Changes to a nanobody against dihydroorotate dehydrogenase

Target, dihydroorotate dehydrogenase: MSKLSLIYVTVANLDEAKKIAKFLVTEKKVACANILPGATSIYHWEGKLEETTECVLIAKTKTSLVDDVITVVKKLHSYSCPCIVSLSIDNGNPDFLAWIEKETIKN

Starting nanobody, numbered sequentially along the chain: QVQLVESGGGLVQAGGSLRLSCAASGITFSKATMAWYRQDPGKQRALVARIKSDGSILYDDSVKGRFTISRDNAKNTVHLQMNSLKPEDTAVYYCNAQGWFSSREYWGQGTQVTVSS

The two are predicted to dock like this:
């Protein structure tokens, strides 16, 4: 069983999140992606505490594809420094984990 | 305070050229994604061209080969060179700046481009 990862991405809006998610799934770089609209983002920027709305995109893939996914998402993303981070999937429903491997390109 | 000030719009004959400029202040320009959007009456603003802080560029398919976006980080300006203009290019054009890592964005007042046949 290949090691698996979640990839967590914040995206400016739903349309952009859908475009990124569809590209990644179509190219089989990820097995699937969830898009959660309505995230409230709080951070300092330009000397000011900001509060804005974003989408969260969560993708599931093989750990061996994470660097490729990061590269592709950076190119598609509107931000100059987007949040793209990975988390290890340590365990899960074995049928679902096997499906992730089956639905992603071989490296 | 962030300000984006467009200039260079106007009336031009089909086949002609215009150069739009946007001067930015109050933002760390070298980190911003800069863009030009257009708005047709009754429609939402649509991306025309985008240039990221690393220089990577995206164009809408309808303008590829005719429009060129560029940025000058020393002067805090972004430009849109519009060549081979068509009547369909008639719209209000807006300068847009987006922050480095987030959805915070800023808009200019817009400049009218009118292309007569």

All structures and outcomes below were predicted computationally, and none was tested in the laboratory.

Variant 1. F101W and S102V, made together in the binder's CDR3, gave much lower predicted affinity than the starting design. Phe101 had rested against the target's Tyr43, Trp45 and Cys81, while Ser102 had hydrogen-bonded to Tyr43. The variant could not be placed reliably on the target. The larger ring, the missing hydroxyl or both may have been responsible.

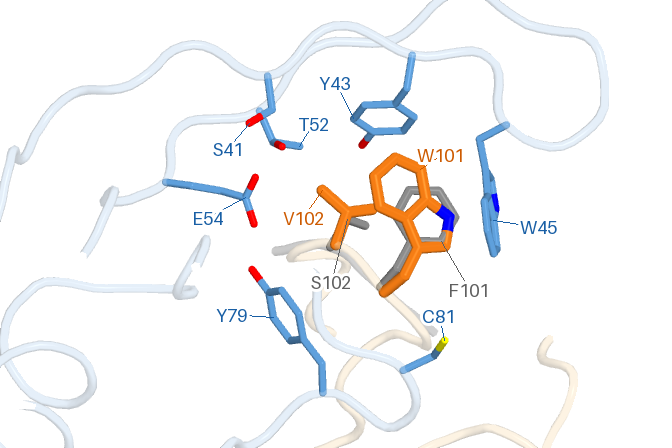
F101W and S102V near target Tyr43, Trp45 and Cys81, with old side chains in gray, new ones in orange and target residues in blue. The close-ups each come from a single predicted structure, whose polar contacts are dashed; some don't hold up in repeat predictions, and the text doesn't count them.

Variant 2. S103Y, also in CDR3, was predicted to weaken binding greatly. Ser103 had fitted against target Ala12 and Glu54, hydrogen-bonding to Thr52, to the Thr53 backbone and, through its own backbone, to Tyr79. No dependable binding mode emerged with tyrosine, whose ring was probably too large for this site.

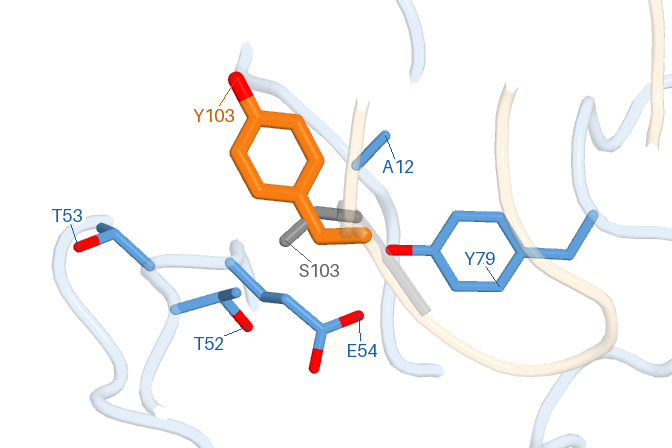
S103Y with target Ala12, Thr52, Thr53, Glu54 and Tyr79.

Variant 3. With S53T in CDR2 and S103N in CDR3, predicted affinity was higher. The binder's Thr53 kept serine's hydrogen bonds to target Ser80 and added close packing there. Asn103 preserved the hydrogen bonds to target Thr52, Thr53 and Tyr79, gained one to the Ala12 backbone, and lay against Tyr79 in place of Glu54. The binder's Thr33 lost its bond to the target's Ser78 backbone. Either change could have supplied the gain, and both were carried forward in the best design so far.

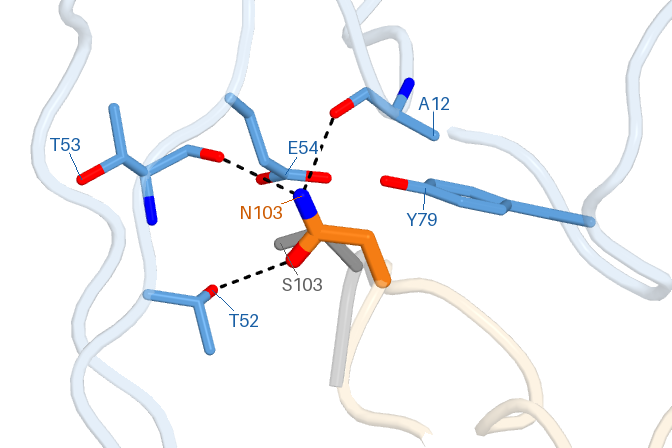
S103N with target Ala12, Thr52, Thr53 and Tyr79.

Variant 4. The pairing of T33I in CDR1 with S102Y was far inferior by the score to the best design so far. Thr33 and Ser102 had hydrogen-bonded to target Ser80 and Tyr43, respectively. Replacing these small polar residues with bulkier ones may have crowded the interface, but the modelled complex was too uncertain to show this.

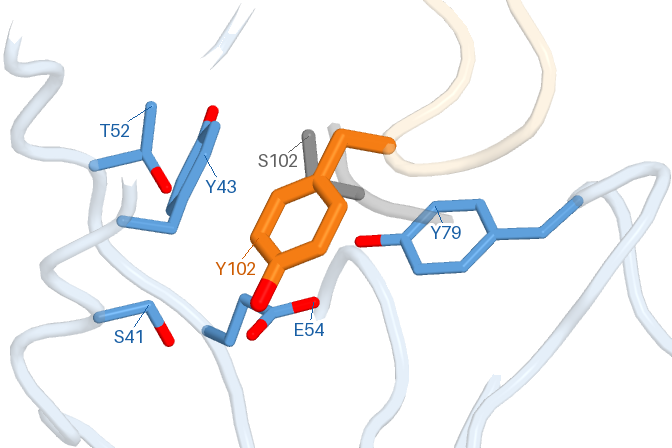
S102Y beside target Ser41, Tyr43 and Glu54.

Variant 5. K52E, in CDR2, was predicted to diminish binding sharply. Lys52 had lain along target Ser78 and hydrogen-bonded to the backbone of Lys74 and His77, near the end of a helix. Backbone carbonyls suit a positively charged hydrogen-bond donor, and glutamate offers neither property. That mismatch may explain why no reliable complex was obtained.

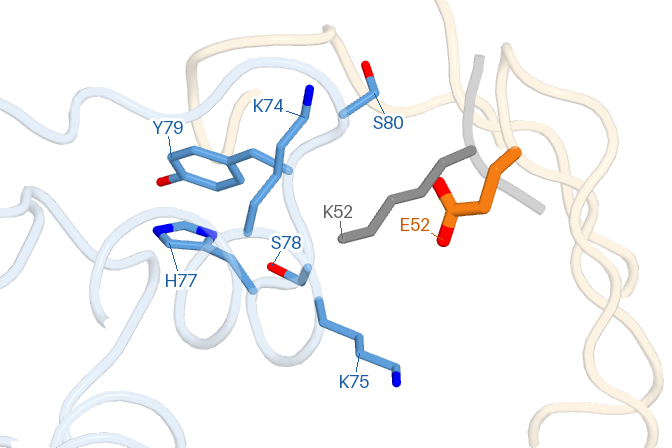
K52E beside target Lys74, His77 and Ser78.

Variant 6. K52M, at the same position, also left predicted affinity much lower. Methionine only grazed the target from His77 to Ser80 and made none of lysine's backbone hydrogen bonds. A long, flexible side chain was apparently insufficient without the terminal amino group.

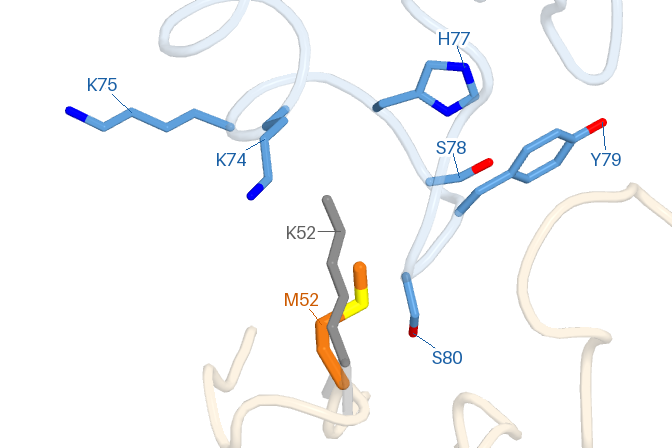
K52M with the target stretch from His77 to Ser80.

Variant 7. Q98W, in CDR3, was predicted to weaken binding. Gln98 had leaned on target Tyr79, and tryptophan kept that contact while also reaching Ala12. The contacts alone did not explain the decline.

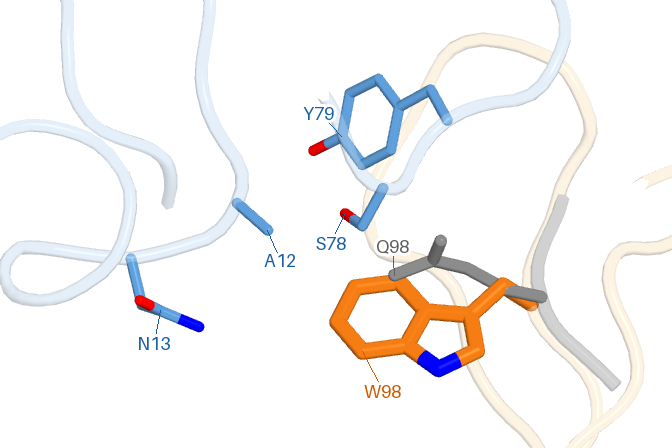
Q98W near target Ala12, Ser78 and Tyr79.

Variant 8. Combining T33L with N103Q produced a variant far inferior by the score. Leucine lacks the hydroxyl with which Thr33 had bonded to target Ser80. Glutamine holds its amide one carbon farther out than asparagine, perhaps too far to retain the bonds to the backbone of target Ala12 and Thr53. The binder's placement was uncertain, and the effects of the two changes could not be separated.

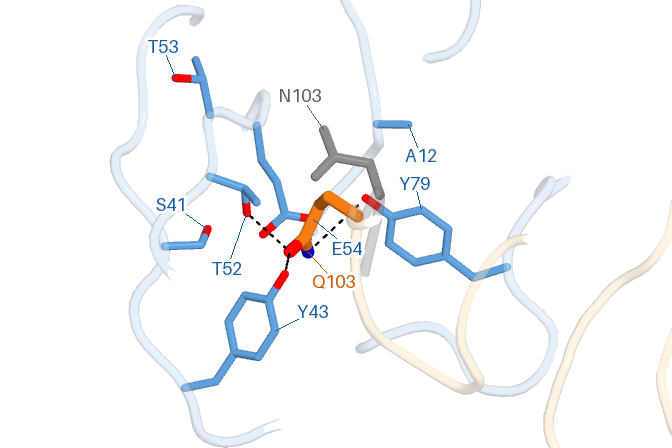
N103Q among target Ala12, Thr52, Thr53 and Tyr79.

Variant 9. After T28V in CDR1 and S102T in CDR3, predicted affinity was lower. Val28 kept the backbone hydrogen bond to target Glu46 but exchanged threonine's side-chain bond for simple packing. Thr102 engaged target Tyr43 as serine had, while the binder's Arg104 lost its packing against target Glu50. The missing hydroxyl at position 28 was a plausible cause, although neither change was tried alone.

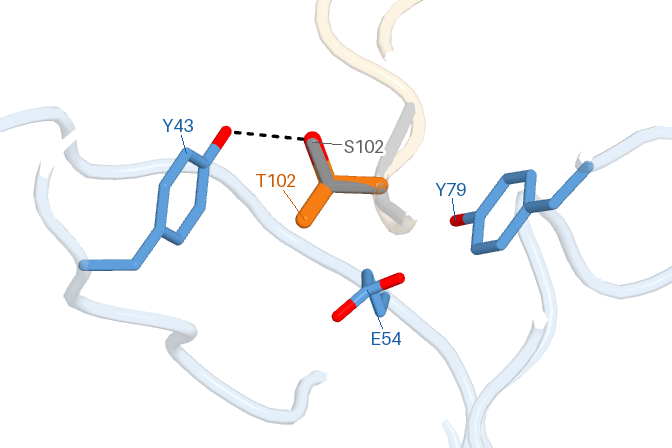
S102T beside target Tyr43, Glu54 and Tyr79.

Variant 10. K52S was predicted to weaken binding severely, and it yielded no trustworthy binding mode. Serine can donate a hydrogen bond, but it is uncharged and was probably too short to reach the backbone of target Lys74 and His77. Taken with the glutamate and methionine results, this suggested that the site favored a positive donor on a long side chain.

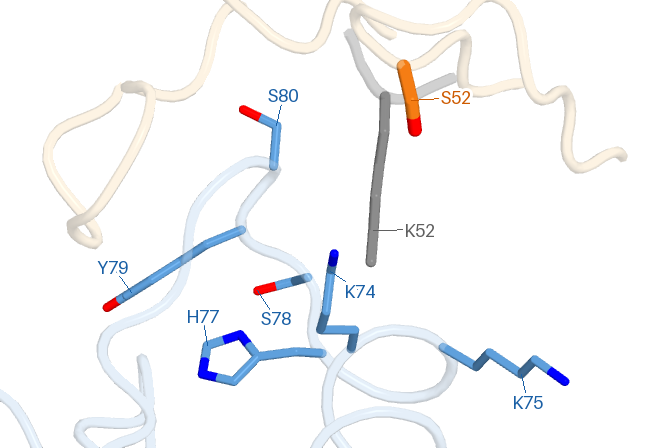
K52S near target Lys74, His77 and Ser78.

Variant 11. R104Y, in CDR3, led to much lower predicted affinity. Arg104 had formed a salt bridge with target Glu50 and also touched Trp45 and Thr52. Tyrosine stayed against Trp45 and Glu50 but could not supply the charge pair, which was probably the main cost. The neighboring Asn103 also lost its hydrogen bond to target Thr52 and its packing against Tyr79. New bonds from binder Thr33 and Ser102 to target Ser78 and Glu54, respectively, did not compensate.

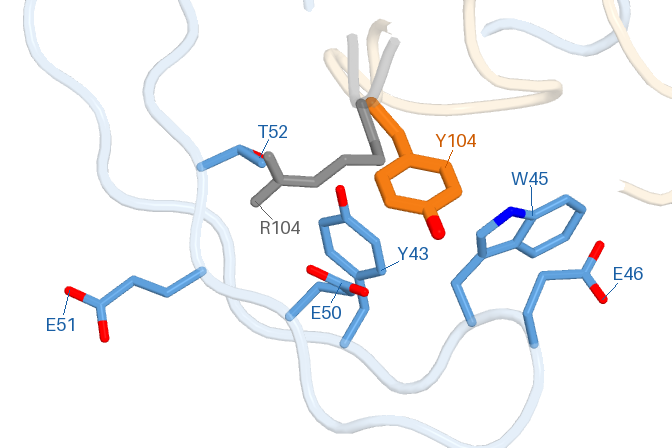
R104Y with target Trp45, Glu50 and Thr52.

Variant 12. T33G was predicted to boost binding. Removing the side chain gave up the hydrogen bond to target Ser80 and left only a faint contact, so the contacts did not account for the gain. A preference for little bulk here would fit the isoleucine and leucine variants, though each of those carried a second change. Gly33 became part of the best design so far.

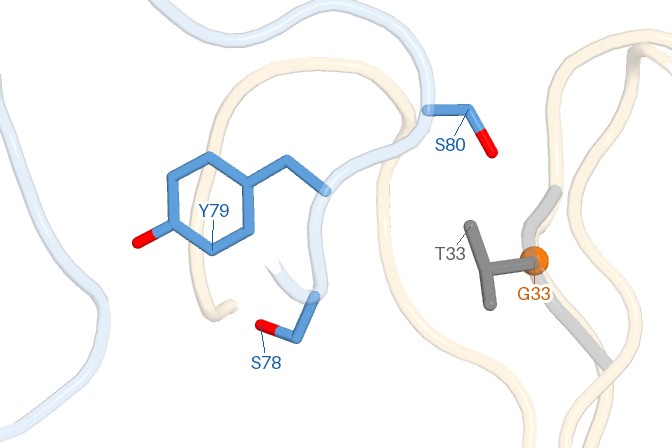
T33G beside target Ser78, Tyr79 and Ser80.

Variant 13. S102D was inferior by the score to the Gly33 design. Aspartate retained serine's hydrogen bond and packing with target Tyr43, but its negative charge may have been repelled by the nearby Glu54. Elsewhere, the binder's Lys52 gained a bond to the target's Tyr79 backbone. Binder Thr28 and Thr53 lost hydrogen bonds to target Glu46 and Ser80, respectively, and binder Gln98 no longer rested against Tyr79.

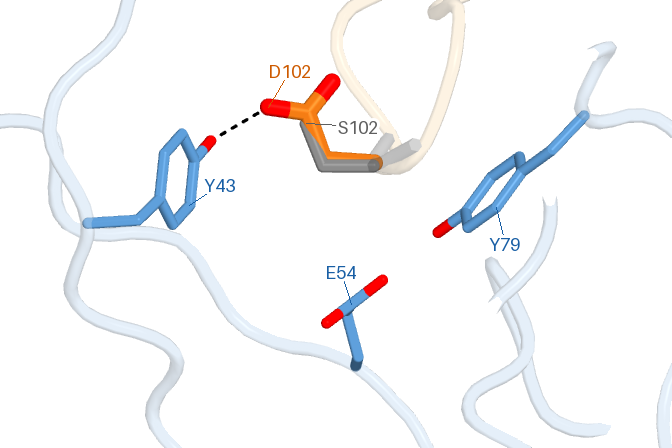
S102D near target Tyr43, Glu54 and Tyr79.

Variant 14. Together, S102G and R104P were predicted to diminish binding greatly. Gly102 gave up the contacts with target Tyr43 and merely brushed Tyr79. Pro104 sat against target Tyr43 and Trp45, without arginine's salt bridge to Glu50 or its bond to the Glu51 backbone. The binder's Thr53 also lost a hydrogen bond to target Ser80. The lost polar contacts probably mattered, and either change could also have altered the shape of the loop.

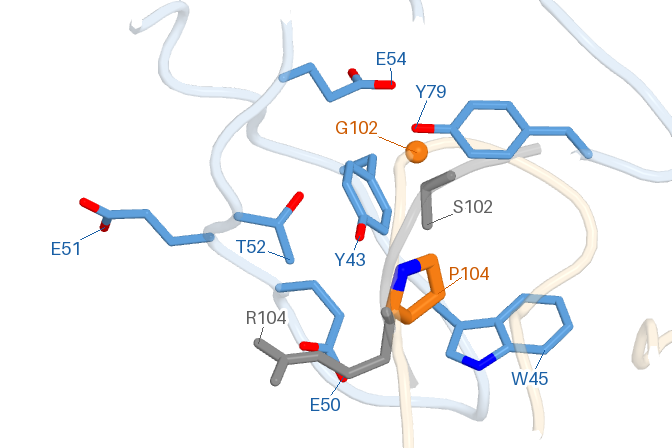
S102G and R104P with target Tyr43, Trp45, Glu50 and Tyr79.

Variant 15. S102K was predicted to strengthen binding. Lysine still lay against target Tyr43, but it replaced serine's hydrogen bond there with one to Ser41 and a salt bridge to Glu54. Given the opposite result with aspartate, charge complementarity was the likely reason. Binder Lys52, Gln98 and Phe101 gained contacts with target Tyr79, Ser78 and Cys81, respectively, while binder Thr28, Asn103 and Arg104 lost some hydrogen bonding. Lys102 was kept in the best design so far.

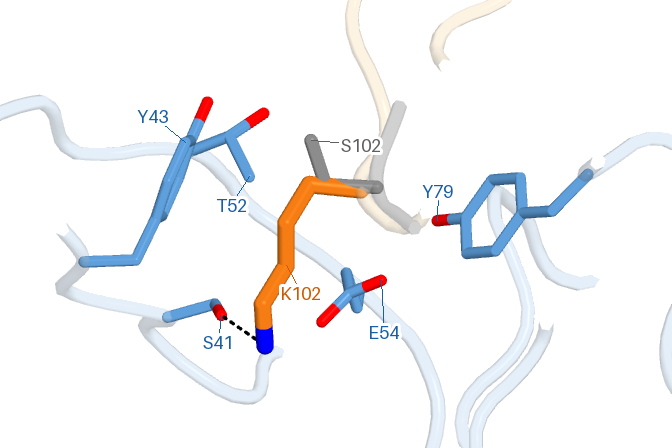
S102K with target Ser41, Tyr43 and Glu54.

Variant 16. With N103D, predicted affinity was far lower than for the Lys102 design. Asn103 had hydrogen-bonded to the backbone of target Ala12 and Thr53. Aspartate has nearly the same shape, but it lacks the amide's donor group and would bring a negative charge close to target Glu54. Either feature might explain the result, although no reliable complex was available to inspect.

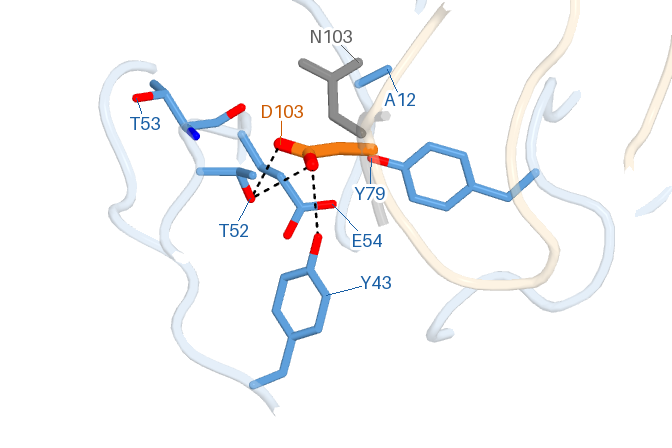
N103D among target Ala12, Thr53, Glu54 and Tyr79.

The best design overall was variant 15, which carried T33G, S53T, S102K and S103N. Its predicted affinity was far higher than that of the starting design, and its interface was modelled with confidence.

Final sequence: QVQLVESGGGLVQAGGSLRLSCAASGITFSKAGMAWYRQDPGKQRALVARIKTDGSILYDDSVKGRFTISRDNAKNTVHLQMNSLKPEDTAVYYCNAQGWFKNREYWGQGTQVTVSS

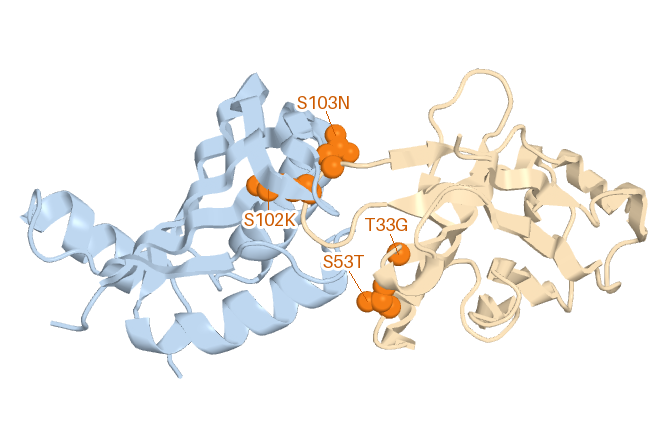
The final complex, with the target in pale blue, the binder in pale orange and the side chains that differ from the start as orange spheres.

The predictions favored an interface carried largely by CDR3. Its aromatic Trp100 and Phe101 together covered target Tyr43, Trp45, Ser80 and Cys81, and Trp100, which was never varied, paired its backbone with that of Ser80 and Cys81. Positive side chains were preferred at binder positions 102 and 104, opposite target Glu54 and Glu50. Between them, position 103 suited a compact, neutral residue such as asparagine that could hydrogen-bond to the target backbone.

In the other loops, the predictions favored lysine at 52 for the target backbone around Lys74 and His77, and glycine over threonine at 33. Threonines at 28 and 53 supplied hydroxyls to target Glu46 and Ser80, though their individual value was not isolated. The changes to avoid were acidic residues at 52, 102 or 103, loss of the positive side chain at 52 or 104, and large aromatic rings at 98 or 103.